Editing an antibody Fv against thiamine biosynthesis protein S

A helical tyrosine, offering both an aromatic face and a hydroxyl group, distinguished the binding site on the target, thiamine biosynthesis protein S from Chrysochromulina. Every structure and binding outcome described here was a prediction from a modelled interface, not a measurement.

Target sequence: MQKQLKILKINGFKCFFQEPFSVLELTNYMGFNKNVIVVDYNGYILEVTSWPKTFLKHNDCLEILSMAGGG

Starting Fv: VH: EVQLVESGGGLVQPGGSLRLSCAASGFTFDDYFMHWVRQAPGKGLEWVAYIKQSSSYTSYADSVKGRFTISADTSKNTAYLQMNSLRAEDTAVYYCARDTPLSDGETYYLGVGWLHYWGQGTLVTVSS VL: DIQMTQSPSSLSASVGDRVTITCRASQSIDNLLAWYQQKPGKAPKLLIYSASSLQSGVPSRFSGSRSGTDFTLTISSLQPEDFATYYCQQSYVTPYTFGQGTKVEIK

Computed backbone of the complex, before any changes:
Amino acid sequence: MQKQLKILKINGFKCFFQEPFSVLELTNYMGFNKNVIVVDYNGYILEVTSWPKTFLKHNDCLEILSMAGGG
Amino acid sequence: EVQLVESGGGLVQPGGSLRLSCAASGFTFDDYFMHWVRQAPGKGLEWVAYIKQSSSYTSYADSVKGRFTISADTSKNTAYLQMNSLRAEDTAVYYCARDTPLSDGETYYLGVGWLHYWGQGTLVTVSS
Amino acid sequence: DIQMTQSPSSLSASVGDRVTITCRASQSIDNLLAWYQQKPGKAPKLLIYSASSLQSGVPSRFSGSRSGTDFTLTISSLQPEDFATYYCQQSYVTPYTFGQGTKVEIK
Repeated sequence: MQKQLKILKINGFKCFFQEPFSVLELTNYMGFNKNVIVVDYNGYILEVTSWPKTFLKHNDCLEILSMAGGG
Repeated sequence: EVQLVESGGGLVQPGGSLRLSCAASGFTFDDYFMHWVRQAPGKGLEWVAYIKQSSSYTSYADSVKGRFTISADTSKNTAYLQMNSLRAEDTAVYYCARDTPLSDGETYYLGVGWLHYWGQGTLVTVSS
Repeated sequence: DIQMTQSPSSLSASVGDRVTITCRASQSIDNLLAWYQQKPGKAPKLLIYSASSLQSGVPSRFSGSRSGTDFTLTISSLQPEDFATYYCQQSYVTPYTFGQGTKVEIK
């Protein structure tokens, strides 16, 4: 069975990833400042303590909200 | 700045073992995925393995499955390649490398094995 | 495993020449292909990712294209620093296989 990259959306952008991939790994890998962001995971706010235990799945939808107003 | 320094290469007899190290600096080690890529003298590149440090997920090329083990020690910012049951065809320069997130303007690519940062390599020679 | 067949294995060219190198995948890999440059005694350098996207700091004389499972690296006007060996790499599925390489030599 061929393993393919999976797809998710982050702030409306299409992202390819390969499982397993946690929300914590995602925030680190993309270089977000974890102290000033809020993660909306499929319609609900994901507490920071849950990030290392929450694994991305195909067609997940994330909104990353910055309290600093972005740059 | 990102730096990767391999060590532990040398001469070893067939059937022997050797452990390579890749010391990393200039980035948060646990955030990224570390790869080993090897190159036999005068030959092309061969991907060997990677590790996702935070989850301890690993993947290997078929040529090394069951003989090589990739691991990481996050307290030392170091990735390792344990090589057992070595064969003459394992003779190569071994590079460690780190992937990087990239975008083509439409799509982001997360951990897809495009290797922007490389070490200088360490030579492993398997010979009687 | 996905086989990447690269051609030619070597070529000779002069400064200013247009150079093309091809890489064929044994199955569909979408745009999930990268090109690397390697000079003797050095680690590879990423040139192009996603088939046609130029890595930061890479000169615009390098370009990549795709037609089905055939991928092409083009150097529009070869410079002295471009004499090297070039590799393609698929990222569709592990193991992330490379082509066998193309050595570009000075004529």

Numbering was sequential along each chain, with H: and L: marking the binder's heavy and light chains and target residues left unprefixed. Initially, that tyrosine, Y29, was surrounded by CDR-H1 and CDR-H3. The CDR-H3 backbone paired with a strand at K14 and F16, CDR-H2 met Q18 and P20, and the light chain reached the target's N-terminal segment. Each candidate was made from and compared with the best design so far, the baseline.

Grafting H:S55K+H:V112G onto the starting design greatly loosened its predicted grip. H:S55 in CDR-H2 had only grazed E25, whereas H:V112 in CDR-H3 had rested against L5. The candidate could not be placed reliably and was discarded. Glycine may have cost packing and loop rigidity, but neither edit was tested alone.

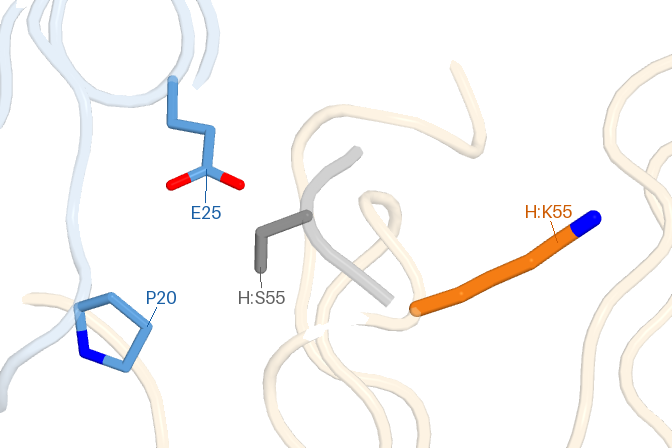
H:S55K overlaid on the baseline pose, with the old side chain gray, the new one orange, and target residues P20 and E25 blue. Throughout, dashed lines are the polar contacts of just the one model drawn; a bond that most other predictions lack is treated as absent in the text.

Following H:Y109V+L:Y92H, the Fv was predicted to bind much less tightly. In CDR-H3, H:Y109 had lain against F16, which the smaller valine scarcely reached. In CDR-L3, histidine exchanged tyrosine's contacts with Q4 for packing against L5 and a backbone hydrogen bond to Q18. Reduced coverage of F16 was one plausible cause, and neither edit was kept.

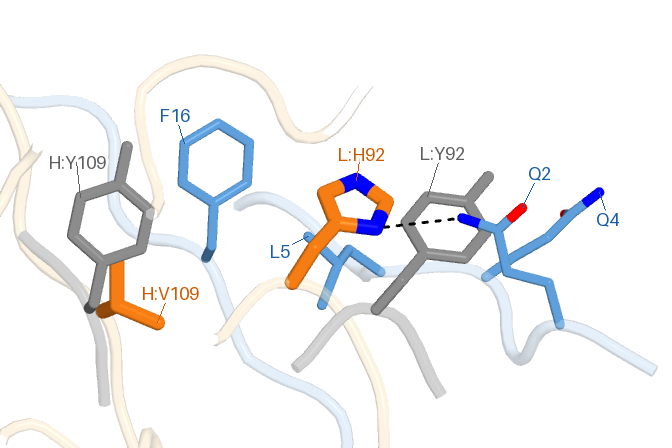
H:Y109V+L:Y92H with Q2, Q4, L5 and F16.

With H:Y108M, the modelled complex seemed about as tightly bound. Methionine gave up the ring's contacts with F13 and M30 but retained C15 and the backbone hydrogen bonds to K14 and F16. Strand pairing therefore appeared more important than aromaticity at this CDR-H3 position. The baseline kept tyrosine.

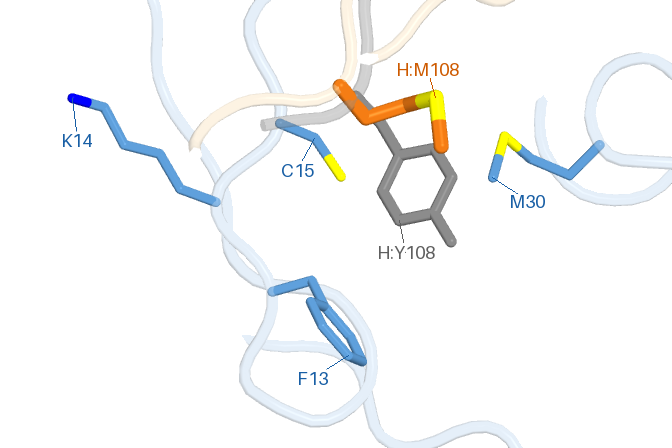
H:Y108M beside F13, K14, C15 and M30.

With H:P101L, the predicted association improved. Proline in CDR-H3 had contacted Y29, and leucine reached M30 as well. Elsewhere, H:K52 gained a salt bridge to E25, H:F33 shifted from Y29 to Q18 and P20, and H:L110 lost M30. A longer nonpolar side chain and a less constrained backbone probably suited this helix face. The candidate became the baseline.

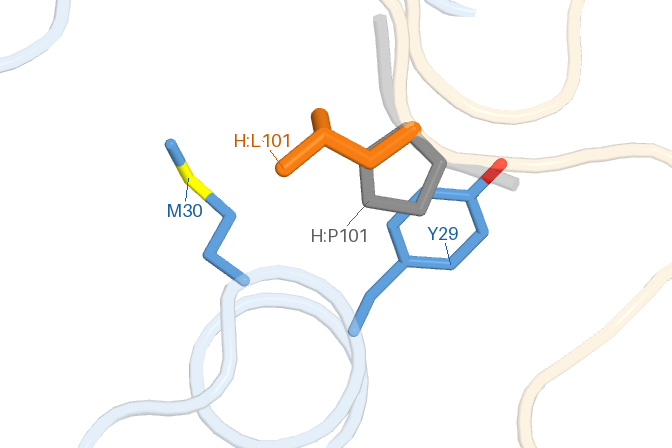
H:P101L beside Y29 and M30.

When H:T100A was made, computed binding stayed roughly level. This CDR-H3 threonine had merely brushed Y29, and alanine made no lasting contact, suggesting that the side chain contributed little. The edit was not carried forward.

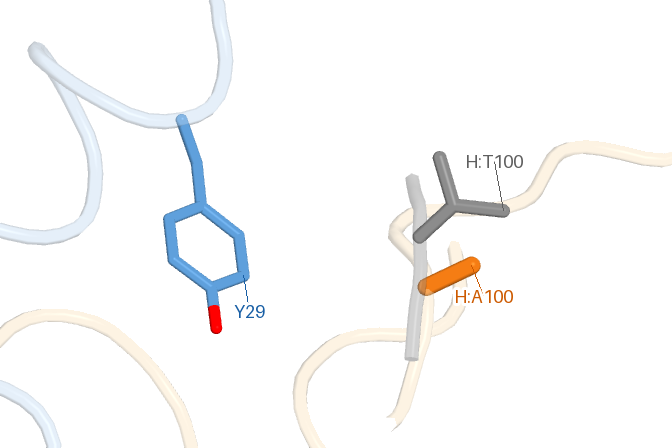
H:T100A near Y29.

Adding H:Y57E+H:Y109L to the baseline sharply weakened its predicted hold. The tyrosines had covered P20 from CDR-H2 and F16 from CDR-H3, and no dependable arrangement emerged without them. Loss of their flat surfaces, or a new negative charge near E19, might have been responsible. Both edits were dropped.

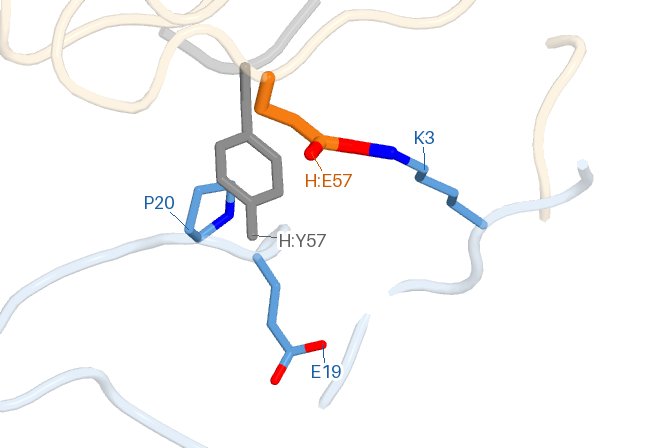
H:Y57E with K3, E19 and P20.

After H:Y57Q alone, the binder was expected to bind less tightly. Glutamine still met P20 and also touched E19, but H:F33 lost P20 and H:D31 lost its contacts with N28. A flexible polar chain apparently supported this region less well than an aromatic ring, and the baseline stood.

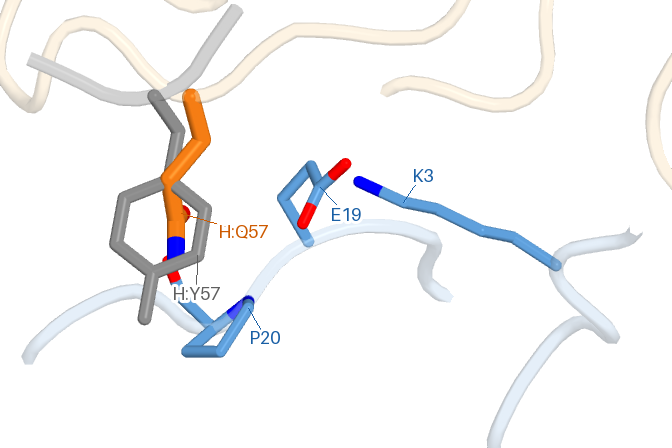
H:Y57Q with K3, E19 and P20.

With H:Y50W+H:L110D, the complex was predicted to be far more loosely bound. H:Y50 in CDR-H2 had only skirted K3, Q18 and E19, while H:L110 in CDR-H3 had nestled among C15, F17, F21, L26 and Y29. No trustworthy placement was found, and the pair was rejected. Burying a carboxylate in that hydrophobic pocket was probably costly, although tryptophan's bulk could have contributed.

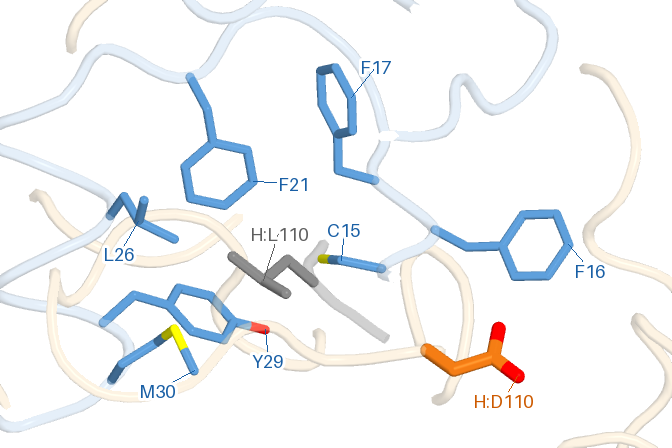
H:L110D overlaid on the baseline pose among C15, F17, F21, L26, Y29 and M30.

With H:E106D+L:S91A, the modelled association seemed to strengthen. The shorter acid in CDR-H3 settled against F13, which glutamate had hardly touched, while alanine in CDR-L3 remained as marginal to L5 as serine had been. These small differences did not clearly explain the gain or assign it to either edit. Both entered the baseline.

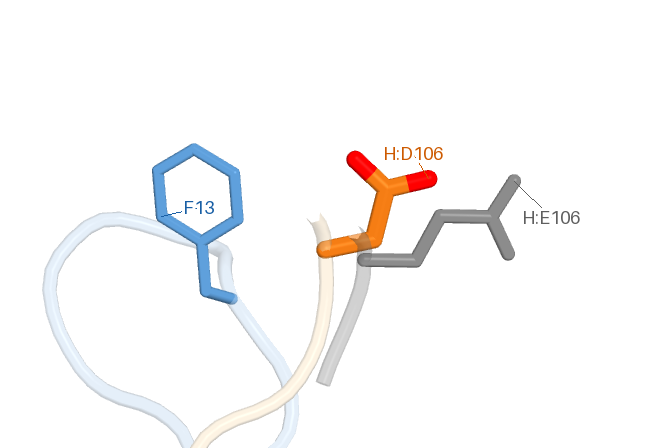
H:E106D beside F13.

When the reversion H:L101P was made, predicted binding fell steeply. Both residues contacted Y29, so local packing offered little explanation, but H:F33 lost P20 and L:T94 lost its hydrogen bonds to K3. Proline's constrained backbone may have altered how the whole Fv was seated. Leucine was retained.

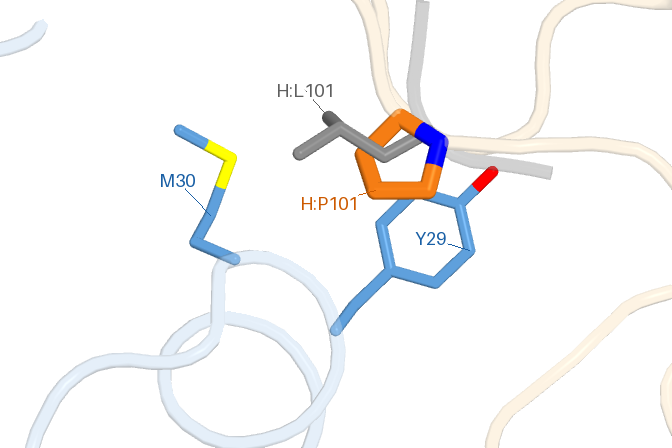
H:L101P beside Y29 and M30.

Introducing H:T107S+H:L110E greatly slackened the baseline's computed grip. Within CDR-H3, threonine had lain against K14 and F16, and leucine had filled the hydrophobic pocket. The candidate had no reliable bound geometry and was set aside. As with aspartate, an acid probably suited the pocket poorly, though losing threonine's methyl group could also have mattered.

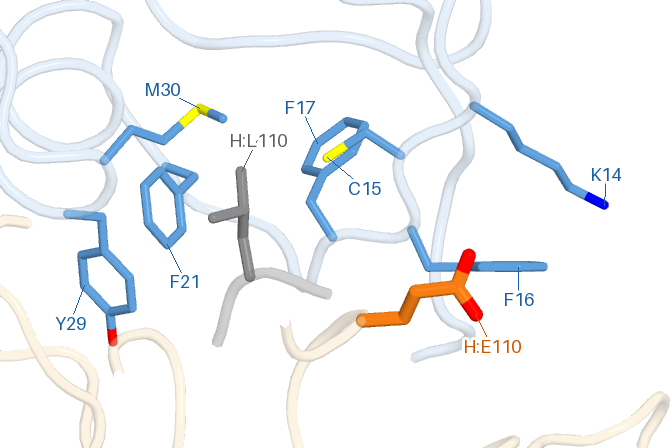
H:L110E overlaid on the baseline pose among C15, F16, F17, F21, Y29 and M30.

Following H:D99N+L:Y96L, weaker binding was predicted. Asparagine in CDR-H3 preserved the hydrogen bond to Y29 but no longer packed against it, and leucine in CDR-L3, lacking a hydroxyl, lost the hydrogen bond to Q18. Either change could have accounted for the decline, and neither was adopted.

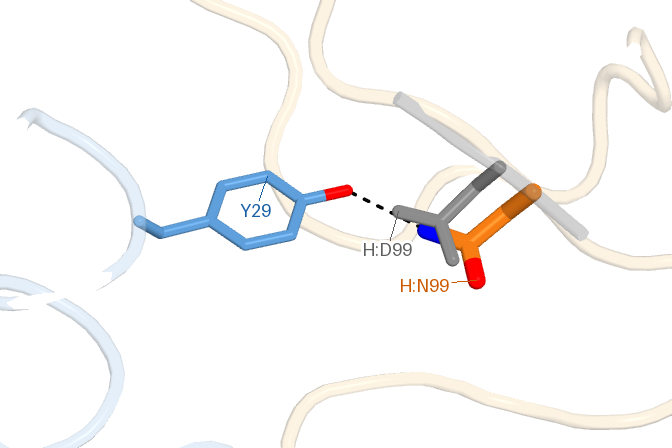
H:D99N beside Y29.

With L:L32E, the modelled complex seemed more loosely bound. The CDR-L1 leucine had touched both L5 and F16, whereas glutamate kept only L5, and packing against K3, Q4 and Q18 was lost elsewhere. A charge was presumably a poor match for this nonpolar patch. The baseline was unchanged.

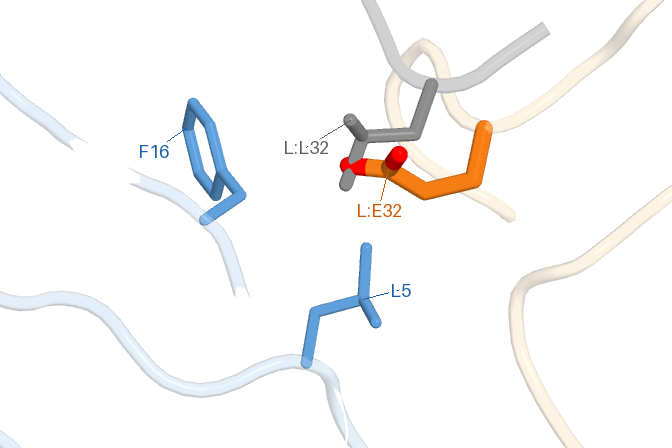
L:L32E with L5 and F16.

With H:D31V+L:Y92Q, the computed association grew stronger. Valine in CDR-H1, like aspartate, only skimmed E25, N28 and Y29, and also grazed F21. Glutamine in CDR-L3 lost the Q4 contacts but kept backbone pairing with L5. The contacts did not explain the gain, although removing a negative charge near E25 may have helped. The pair was carried forward.

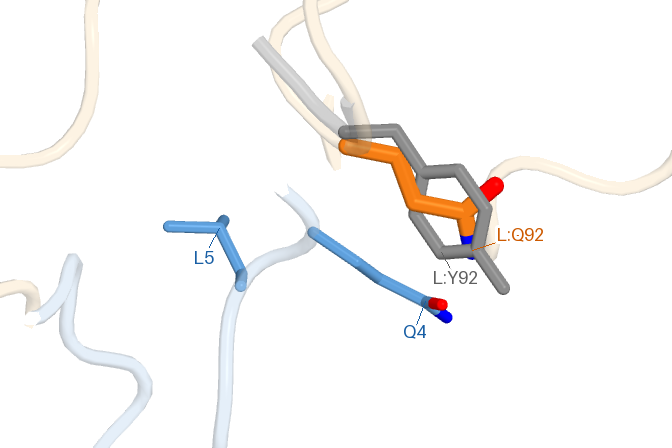
L:Y92Q with Q4 and L5.

When H:K52V+H:D106V was made, expected binding dropped sharply. Valine in CDR-H2 still touched P20 but lost lysine's hydrogen bond to that residue's backbone and its salt bridge to E25. In CDR-H3, both old and new side chains lay at the fringe of F13 and K14. The lost lysine interactions seemed the likelier cause, though this was not isolated, and the candidate was discarded.

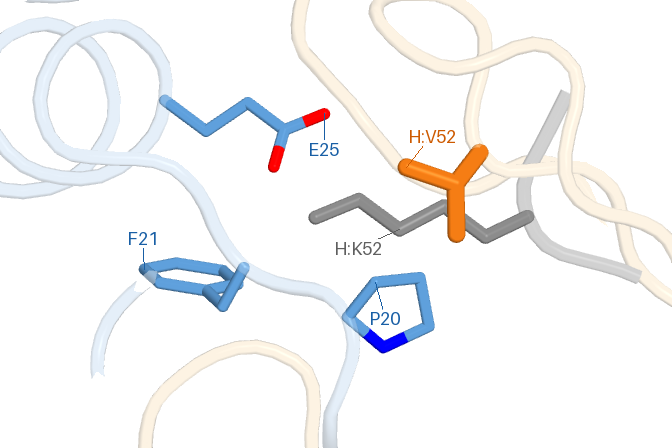
H:K52V with P20, F21 and E25.

The best design overall carried H:D31V+H:P101L+H:E106D+L:S91A+L:Y92Q. Its interface was modelled with confidence, and it was predicted to bind far better than the start.

Final Fv: VH: EVQLVESGGGLVQPGGSLRLSCAASGFTFDVYFMHWVRQAPGKGLEWVAYIKQSSSYTSYADSVKGRFTISADTSKNTAYLQMNSLRAEDTAVYYCARDTLLSDGDTYYLGVGWLHYWGQGTLVTVSS VL: DIQMTQSPSSLSASVGDRVTITCRASQSIDNLLAWYQQKPGKAPKLLIYSASSLQSGVPSRFSGSRSGTDFTLTISSLQPEDFATYYCQQAQVTPYTFGQGTKVEIK

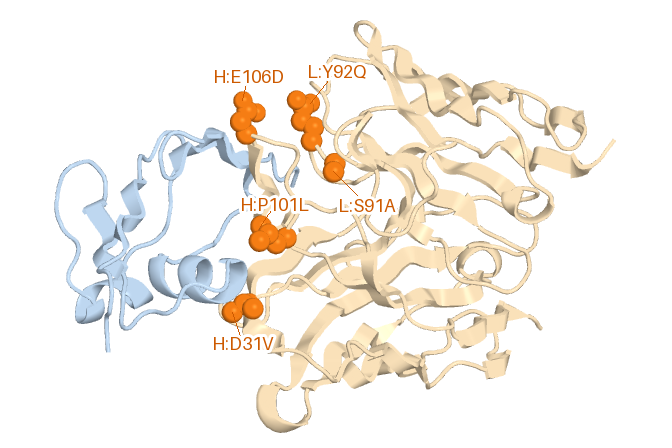
The final complex, with the target pale blue, the binder pale orange, and side chains differing from the start as orange spheres.

Taken together, the predictions favored a CDR-H3 that paired its backbone with K14, F16 and Q18 and placed a nonpolar side chain, H:L110, among F17, F21, Y29 and M30. Single edits supported leucine at H:101 against Y29, tyrosine at H:57 against P20, and leucine at L:32 against L5 and F16. Paired edits suggested, less directly, an aromatic ring at H:109 for F16, nonpolar packing from H:V112 on L5, lysine at H:52 for E25, and hydrogen bonds from H:D99 to Y29 and L:Y96 to Q18. The side chains at H:100 and H:108 appeared more forgiving. The predictions argued against proline at H:101 and against acids facing the target's hydrophobic surfaces, at L:32 and probably at H:110.